Interviewer: How does a nanobody grip a patch of helix and loop where greasy side chains lie beside charged ones? That is the problem posed by this site on a helix-turn-helix transcriptional regulator from Mucilaginibacter.

The target sequence, possibly one domain of the protein, is: MANHKKAEFAATDQDLSMVAKALSHPARIAIMRILAQHKHFTCGEIVEILPLAQPTVSHHLKELMDARLITVAIDGKKSLYDVNWPTWNRYTAQFENMLSAINNAEQKVG

The starting nanobody is: QVQLVESGGGVVQAGGSLRLSCAASGSNIFPLTLAWYRQAPGNVRRLVAAIDLVIGKTNYEDSVRGRFTISRDNAENTVSLQMNSLKPEDTAIYYCNVETLNLSRGKKENSWGQGTQVTVSS

Predicted starting complex, target first:
């Protein structure tokens, strides 16, 4: 049911909605800030940084991966997480365009 | 290797204010906690205030709560301690301490500043 309604909207609105949902938890915002500061974090390093148990961190990493905001690479037994910069840059450009359009409409309505 | 730059100490009258600053830098480190400690003559060094640099949680010694405020400038990775309503018993050497995760070694490490004198005259 929700998927049928979602498909009736513009692709850019669907992308922005997916990103907003992925970032709707403060832990996921914090993880994005952590990953932006250095490359190739392991889940264990993120657990050392955040006051969260490993299963909780793993859950949040999965949510961010599903939204394509981060990538994972396998190095032996360890998973290395990084920001998906191409996708992040595309999403922030789309978000800036939406905000500009809304701000411009304010001036015209006034 | 973490480098710490402290500033802001001095002499002030009771009831006055001072602002201490600490900046941490280094390669391949992830800062976790920045704290201010103080040591009066003949006493041990003890915690005054701390801030978690990731989630922003603060902690204060009871005797300074409500008078001192620890805060972070996220853009500069600088932490300040605003000290208001100063008392003679606040006289001490104040030390910046930063706990970091060393990304090359995979270990948490602590680094200390050289200290700055705060003197509160009555």
């Amino acid at each position: 049911m929700a998927n049928h309604k979602k498909a009736e909207f513009a692709a850019t609105d669907q992308d922005l909605s997916m990103v907003a949902k992925a970032l709707s938890h403060p832990a996921r915002i914090a993880i994005m800030r952590i990953l932006a500061q250095h490359k190739h974090f392991t889940c264990g390093e993120i657990v050392e940084i955040l006051p969260l148990a490993q299963p909780t961190v793993s859950h949040h990493l999965k949510e961010l991966m599903d939204a394509r905001l981060i990538t994972v690479a396998i190095d032996g037994k360890k998973s290395l997480y990084d920001v998906n910069w191409p996708t992040w840059n595309r999403y922030t450009a789309q978000f800036e365009n939406m905000l500009s359009a809304i701000n411009n409409a304010e001036q015209k309505v006034g | 290797q973490v480098q710490l730059v402290e500033s802001g100490g001095g002499v002030v009258q009771a009831g006055g204010s001072l602002r201490l600053s600490c900046a941490a830098s280094g390669s391949n480190i992830f800062p976790l906690t920045l704290a201010w400690y103080r040591q009066a003559p003949g006493n041990v060094r003890r915690l005054v205030a701390a801030i978690d640099l990731v989630i922003g949680k603060t902690n204060y010694e009871d005797s300074v709560r409500g008078r001192f405020t620890i805060s972070r400038d996220n853009a500069e990775n600088t932490v300040s301690l605003q000290m208001n309503s100063l008392k003679p018993e606040d006289t001490a050497i104040y030390y910046c301490n930063v706990e970091t995760l060393n990304l090359s070694r995979g270990k948490k490490e602590n680094s200390w500043g050289q200290g700055t004198q705060v003197t509160v005259s009555s």

Designer: It has to cover the nonpolar surface without leaving charges buried and unpaired. Nothing here is measured; all structures and binding effects are a model's predictions. Numbering runs sequentially along each chain, with no antibody scheme. Each mutant is built on the current lead and compared with it. For now that is the starting nanobody, which has no reliable docked position.

Interviewer: Does L32D, in the binder's CDR1, make it less effective at binding?

Designer: Yes, it is predicted to be less effective. A nonpolar side chain becomes a short acid, which is costly to bury. Neither version docks convincingly, though, so I can't point to a lost contact.

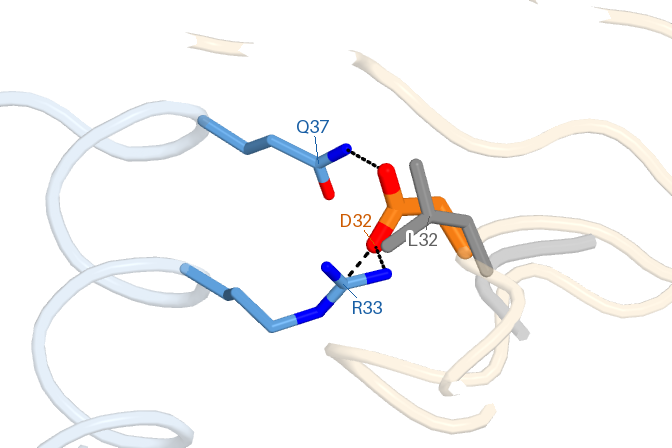
L32D near target R33 and Q37, with the old binder overlaid on the new pose, the old side chain gray, the new one orange and target residues blue. Here and below, any dashes link polar atoms that lie close in one sampled model; only those that persist from model to model count as bonds in the text.

Interviewer: Is binding preserved, improved or reduced following N28Y+F30H+L103K?

Designer: Reduced, in the prediction. CDR1 gains a tyrosine and trades a phenyl ring for a more polar imidazole, while CDR3 swaps leucine for a positive charge. Without a settled pose, I can't separate their effects.

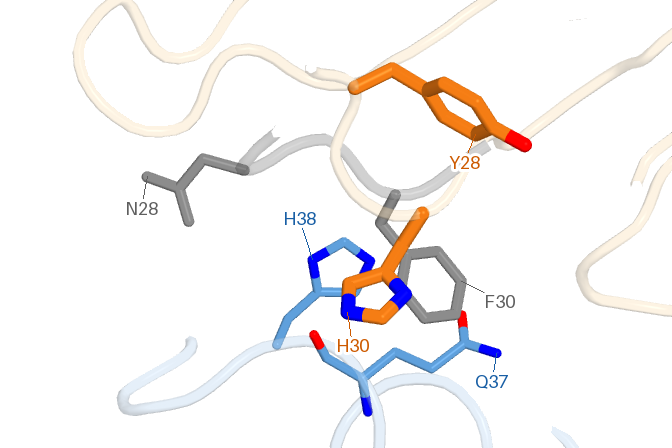
F30H and N28Y near target Q37 and H38, with the old binder overlaid on the new pose.

Interviewer: Compared with the current lead, does I55L improve binding?

Designer: No, predicted binding is on a par. Moving the branch in this CDR2 side chain keeps its size and greasiness. The mutant does adopt a pose, with L55 resting on target P51, but the edit isn't kept.

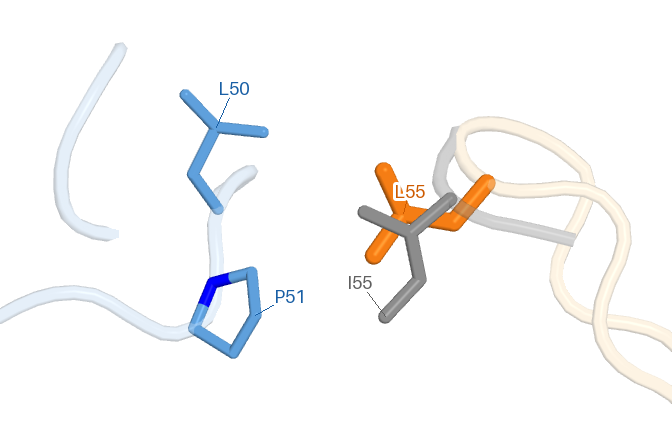
I55L beside target L50 and P51.

Interviewer: Does I29Q+F30Y+L103S leave binding unchanged?

Designer: No, modelled binding goes down. All three edits add polarity, two in CDR1 and one in CDR3. Losing nonpolar surface may be the cost, but there is no dependable pose to check that against.

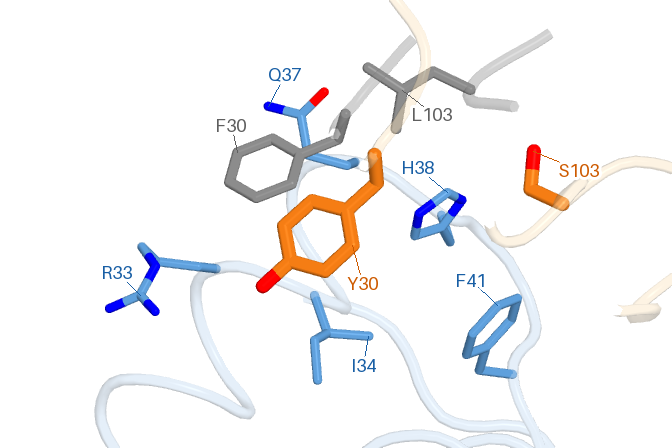
F30Y and L103S near target R33, I34, Q37, H38 and F41, with the old binder overlaid on the new pose.

Interviewer: How does binding shift, if at all, with L32T+V54S+L101I?

Designer: The predicted shift is downward. Small hydroxyl-bearing residues replace hydrophobic ones in CDR1 and CDR2, and a CDR3 leucine changes shape. The binder's placement stays uncertain, leaving the cause open.

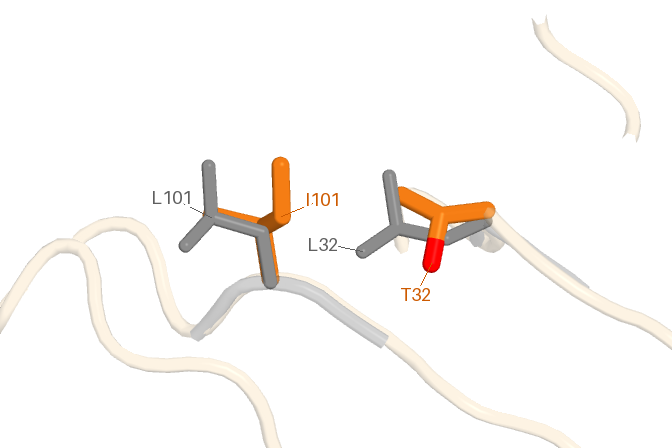
L101I and L32T, with the old binder overlaid on the new pose and no target residue close enough to draw.

Interviewer: Is L103F+K108R harmful or helpful to the complex?

Designer: Harmful, by the model. Both edits are in CDR3: one enlarges a hydrophobic residue into a ring, and the other keeps a positive charge while offering more hydrogen-bond donors. No trustworthy contacts emerge to explain the decline.

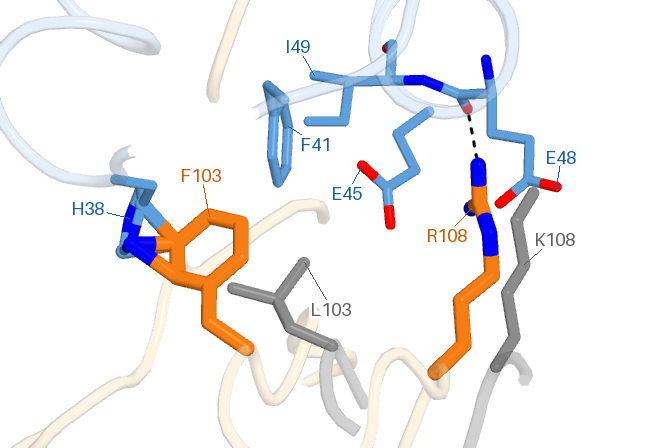
L103F and K108R near target H38, F41, E45, E48 and I49.

Interviewer: Does L32R make the binder less effective?

Designer: Yes, that is the prediction, and docking is still unresolved. Either charge now fares worse than leucine as a lone edit here. I infer that binder position 32 prefers to stay nonpolar.

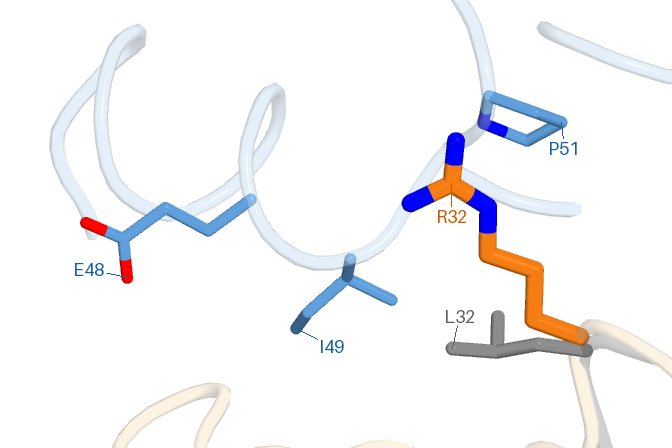
L32R near target E48, I49 and P51, with the old binder overlaid on the new pose.

Interviewer: Does N28Q+F30V+V54I preserve, improve or reduce binding?

Designer: It reduces computed binding. Positions 28 and 54 each grow by a carbon, while 30 loses its ring but stays hydrophobic. That loss is the biggest chemical change, though no firm pose ties the result to it.

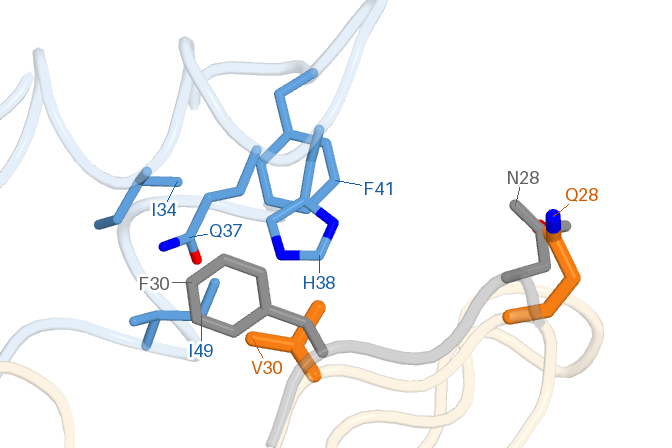
F30V and N28Q near target I34, Q37, H38, F41 and I49.

Interviewer: Is I29H+L103K+K108N an improvement on the current lead?

Designer: No, predicted binding declines. Two hydrophobic residues turn polar, and CDR3 gains a lysine at 103 while losing one at 108. The model finds no convincing arrangement, so contacts offer no explanation.

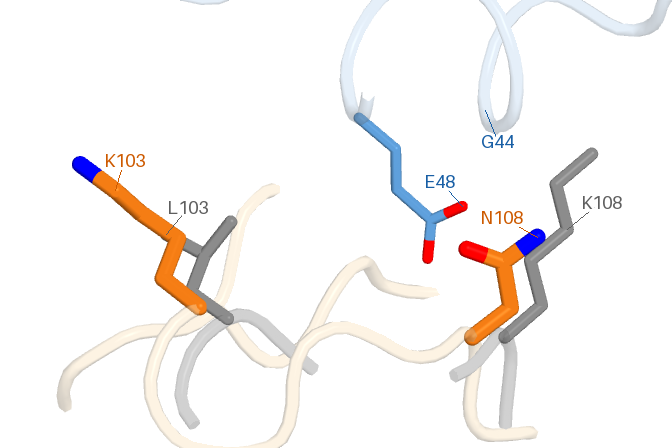
L103K and K108N near target G44 and E48, with the old binder overlaid on the new pose.

Interviewer: Is binding unchanged with F30V+I55L+L101Y?

Designer: No, it is expected to fall. I55L alone is roughly neutral on this background, so suspicion falls on removing the ring at 30 or adding a bulky one at 101. The pose is too doubtful to decide, and the starting nanobody remains the current lead.

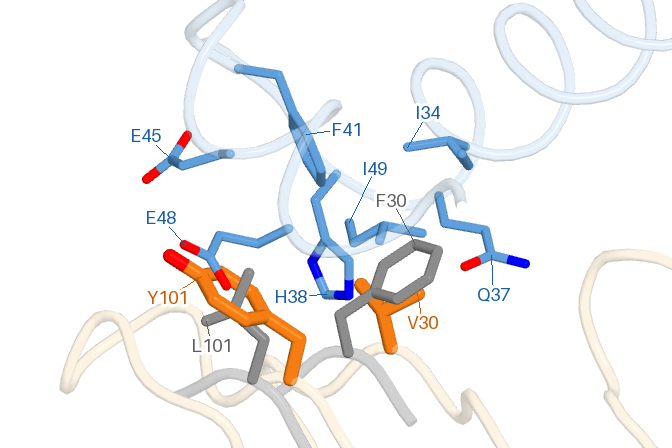
F30V and L101Y near target I34, Q37, H38, F41, E45, E48 and I49.

Interviewer: Which way does binding shift with G56L+L103F?

Designer: Upward, in the model, and a defined pose replaces the uncertain one. In CDR2, L56 lies against target R33, whose long aliphatic stem could suit a leucine. In CDR3, F103 meets target H38, F41 and E45, putting a ring among other rings. L103F also appears in a losing mutant, alongside K108R, so context seems to matter, and neither edit earns the credit alone. Both go into the current lead.

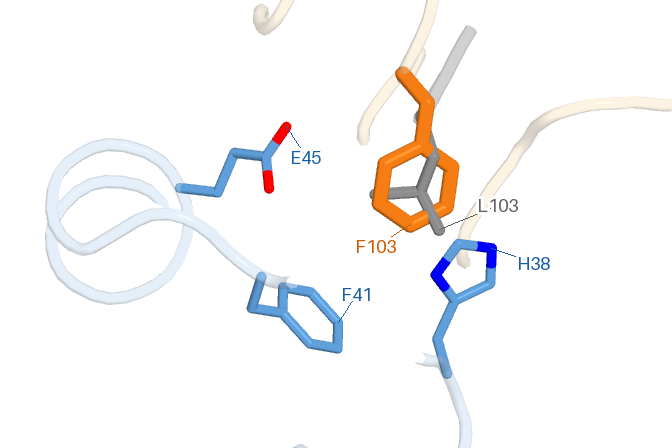
L103F beside target H38, F41 and E45.

Interviewer: Does I55Q+K108H help or harm the complex?

Designer: It does large predicted harm. In the current lead, I55 sits on target P51, while K108 leans on target E48 and hydrogen-bonds to its backbone. With these edits the pose becomes unreliable again. Glutamine is probably a poorer partner for proline's nonpolar ring, and histidine is shorter than lysine and mostly uncharged. Either or both could be responsible, and neither is kept.

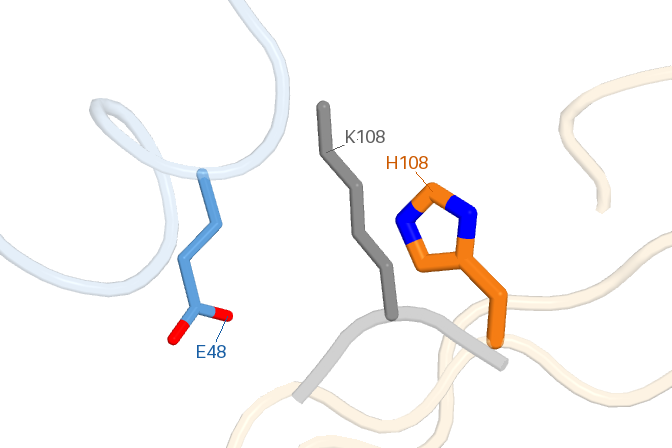
K108H near target E48.

Interviewer: Does I55L, on this background, make the binder less effective?

Designer: No, it is predicted to be more effective, and it joins the current lead. Both isoleucine and leucine touch target P51, so no new partner explains the gain. Perhaps leucine's shape fits better once L56 and F103 are present. An edit that is neutral in one setting can be worth revisiting in another.

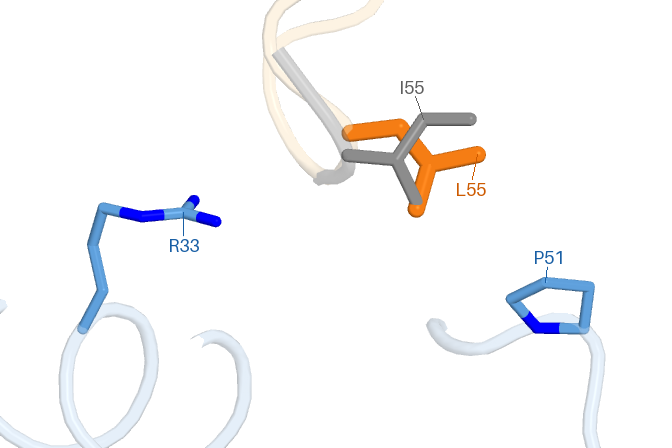
I55L beside target R33 and P51.

Interviewer: Following T100V+G106S+K108R, is binding preserved, improved or reduced?

Designer: Improved, as modelled. All three are in CDR3. G106 only grazes target E48, whereas S106 nestles against target E45 and hydrogen-bonds to it, a natural pairing of hydroxyl and acid. K108 also just brushes E48 in the current lead, whereas R108 hydrogen-bonds to its backbone. Position 100 makes no lasting contact as threonine or valine. The new bonds plausibly explain the gain, although no edit is isolated and K108R, too, appears in an earlier loser. All three carry forward.

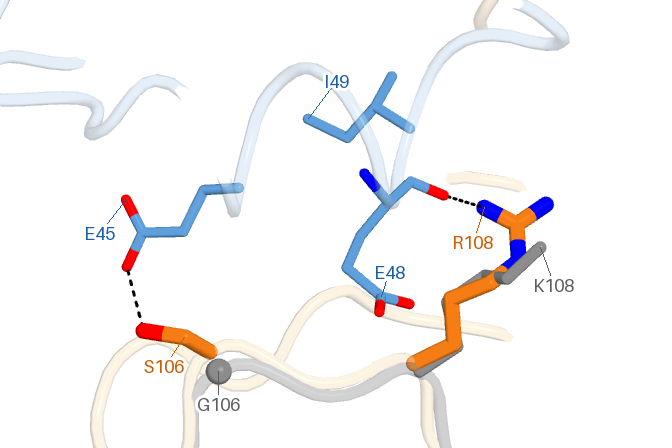
G106S and K108R beside target E45, E48 and I49.

Interviewer: Does N110E bind better than the current lead?

Designer: No, computed binding is about level. This CDR3 position has no consistent contact with the target as either amide or acid, which fits the lack of effect. The current lead keeps N110.

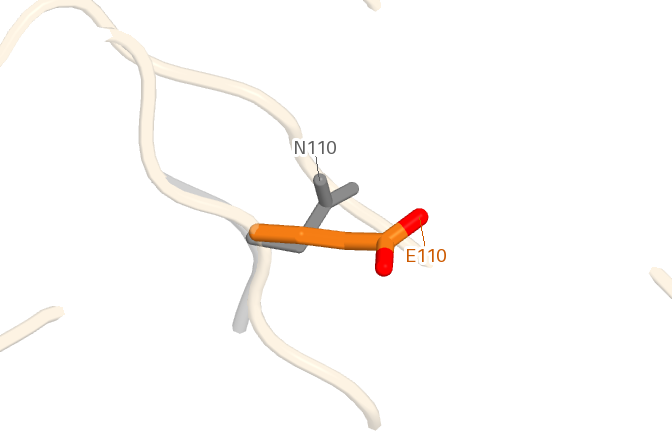
N110E, with no target residue close enough to draw.

Interviewer: Does F30L+L55M+S106Y leave binding as it is?

Designer: No, predicted binding drops sharply. Binder F30 spans target I34, Q37, H38, F41 and I49, but L30 retains only Q37 and F41. M55 still touches target P51. Y106 replaces serine's hydrogen bond with bonds to the backbone of target G44 and E45 and lies against both, while binder R108 gains packing on target E48. Those additions don't rescue it. I suspect the lost ring, since every mutant replacing F30 fares worse, but that replacement never comes alone. The current lead stands.

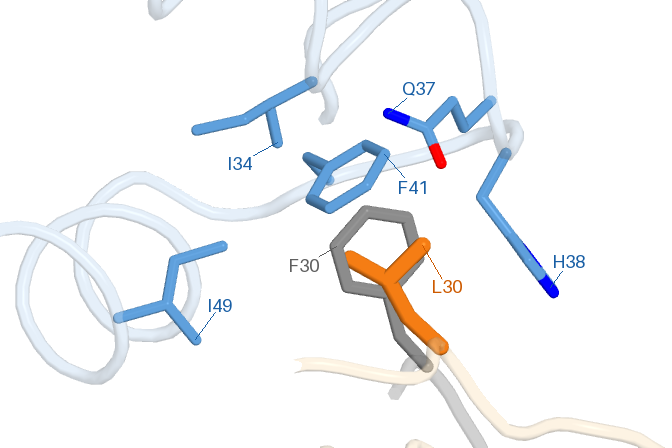
F30L beside target I34, Q37, H38, F41 and I49.

Interviewer: How, if at all, does P31V+L32I+N110E shift binding?

Designer: It shifts upward in the prediction, and all three edits are kept. I32 contacts target I49 just as L32 does, staying nonpolar. Positions 31 and 110 make no steady contact before or after. Elsewhere, binder V54 picks up target I34, and the backbone of binder R108 gains a hydrogen bond to target E48. N110E alone is neutral, so I suspect the CDR1 pair: removing proline's constraint and changing its neighbor's branching may let the binder settle differently.

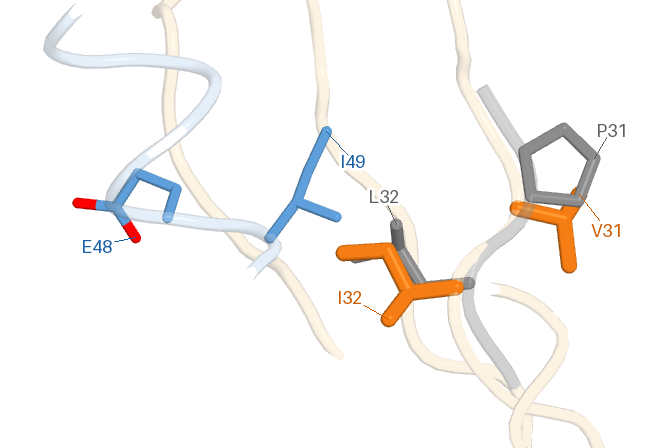
L32I and P31V near target E48 and I49.

Interviewer: Which design is best overall?

Designer: That last mutant, which carries P31V+L32I+I55L+G56L+T100V+L103F+G106S+K108R+N110E. It is predicted to bind far better than the start, although confidence in its interface is only moderate.

Its sequence is: QVQLVESGGGVVQAGGSLRLSCAASGSNIFVITLAWYRQAPGNVRRLVAAIDLVLLKTNYEDSVRGRFTISRDNAENTVSLQMNSLKPEDTAIYYCNVEVLNFSRSKREESWGQGTQVTVSS

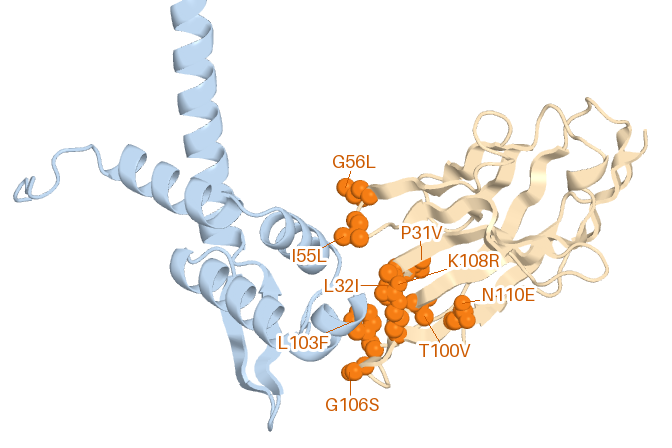
The whole final complex, with the target pale blue, the binder pale orange and side chains that differ from the start as orange spheres.

Interviewer: So what does this target want from a binder?

Designer: The predictions favor hydrophobic cover over its nonpolar patch, with hydrogen bonds at the acidic edge. In CDR1, they favor phenylalanine at 30, across target I34, Q37, F41 and I49, and a branched nonpolar residue at 32, against I49. In CDR2, V54 covers target I34 and I49 and uses its backbone to hydrogen-bond to R33, while leucines at 55 and 56 meet target P51 and R33.

In CDR3, L101 lies on target F41, E45, E48 and I49, and the ring of F103 meets H38, F41 and E45. The favored polar partners are a small hydroxyl at 106 for target E45, and arginine at 108, which reaches the backbone of target E48 and I49.

The clearest thing to avoid is a charge at binder position 32. On evidence from combined edits only, the predictions also discourage replacing F30, making 55 or 103 polar, putting a bulky ring at 106 or shortening 108.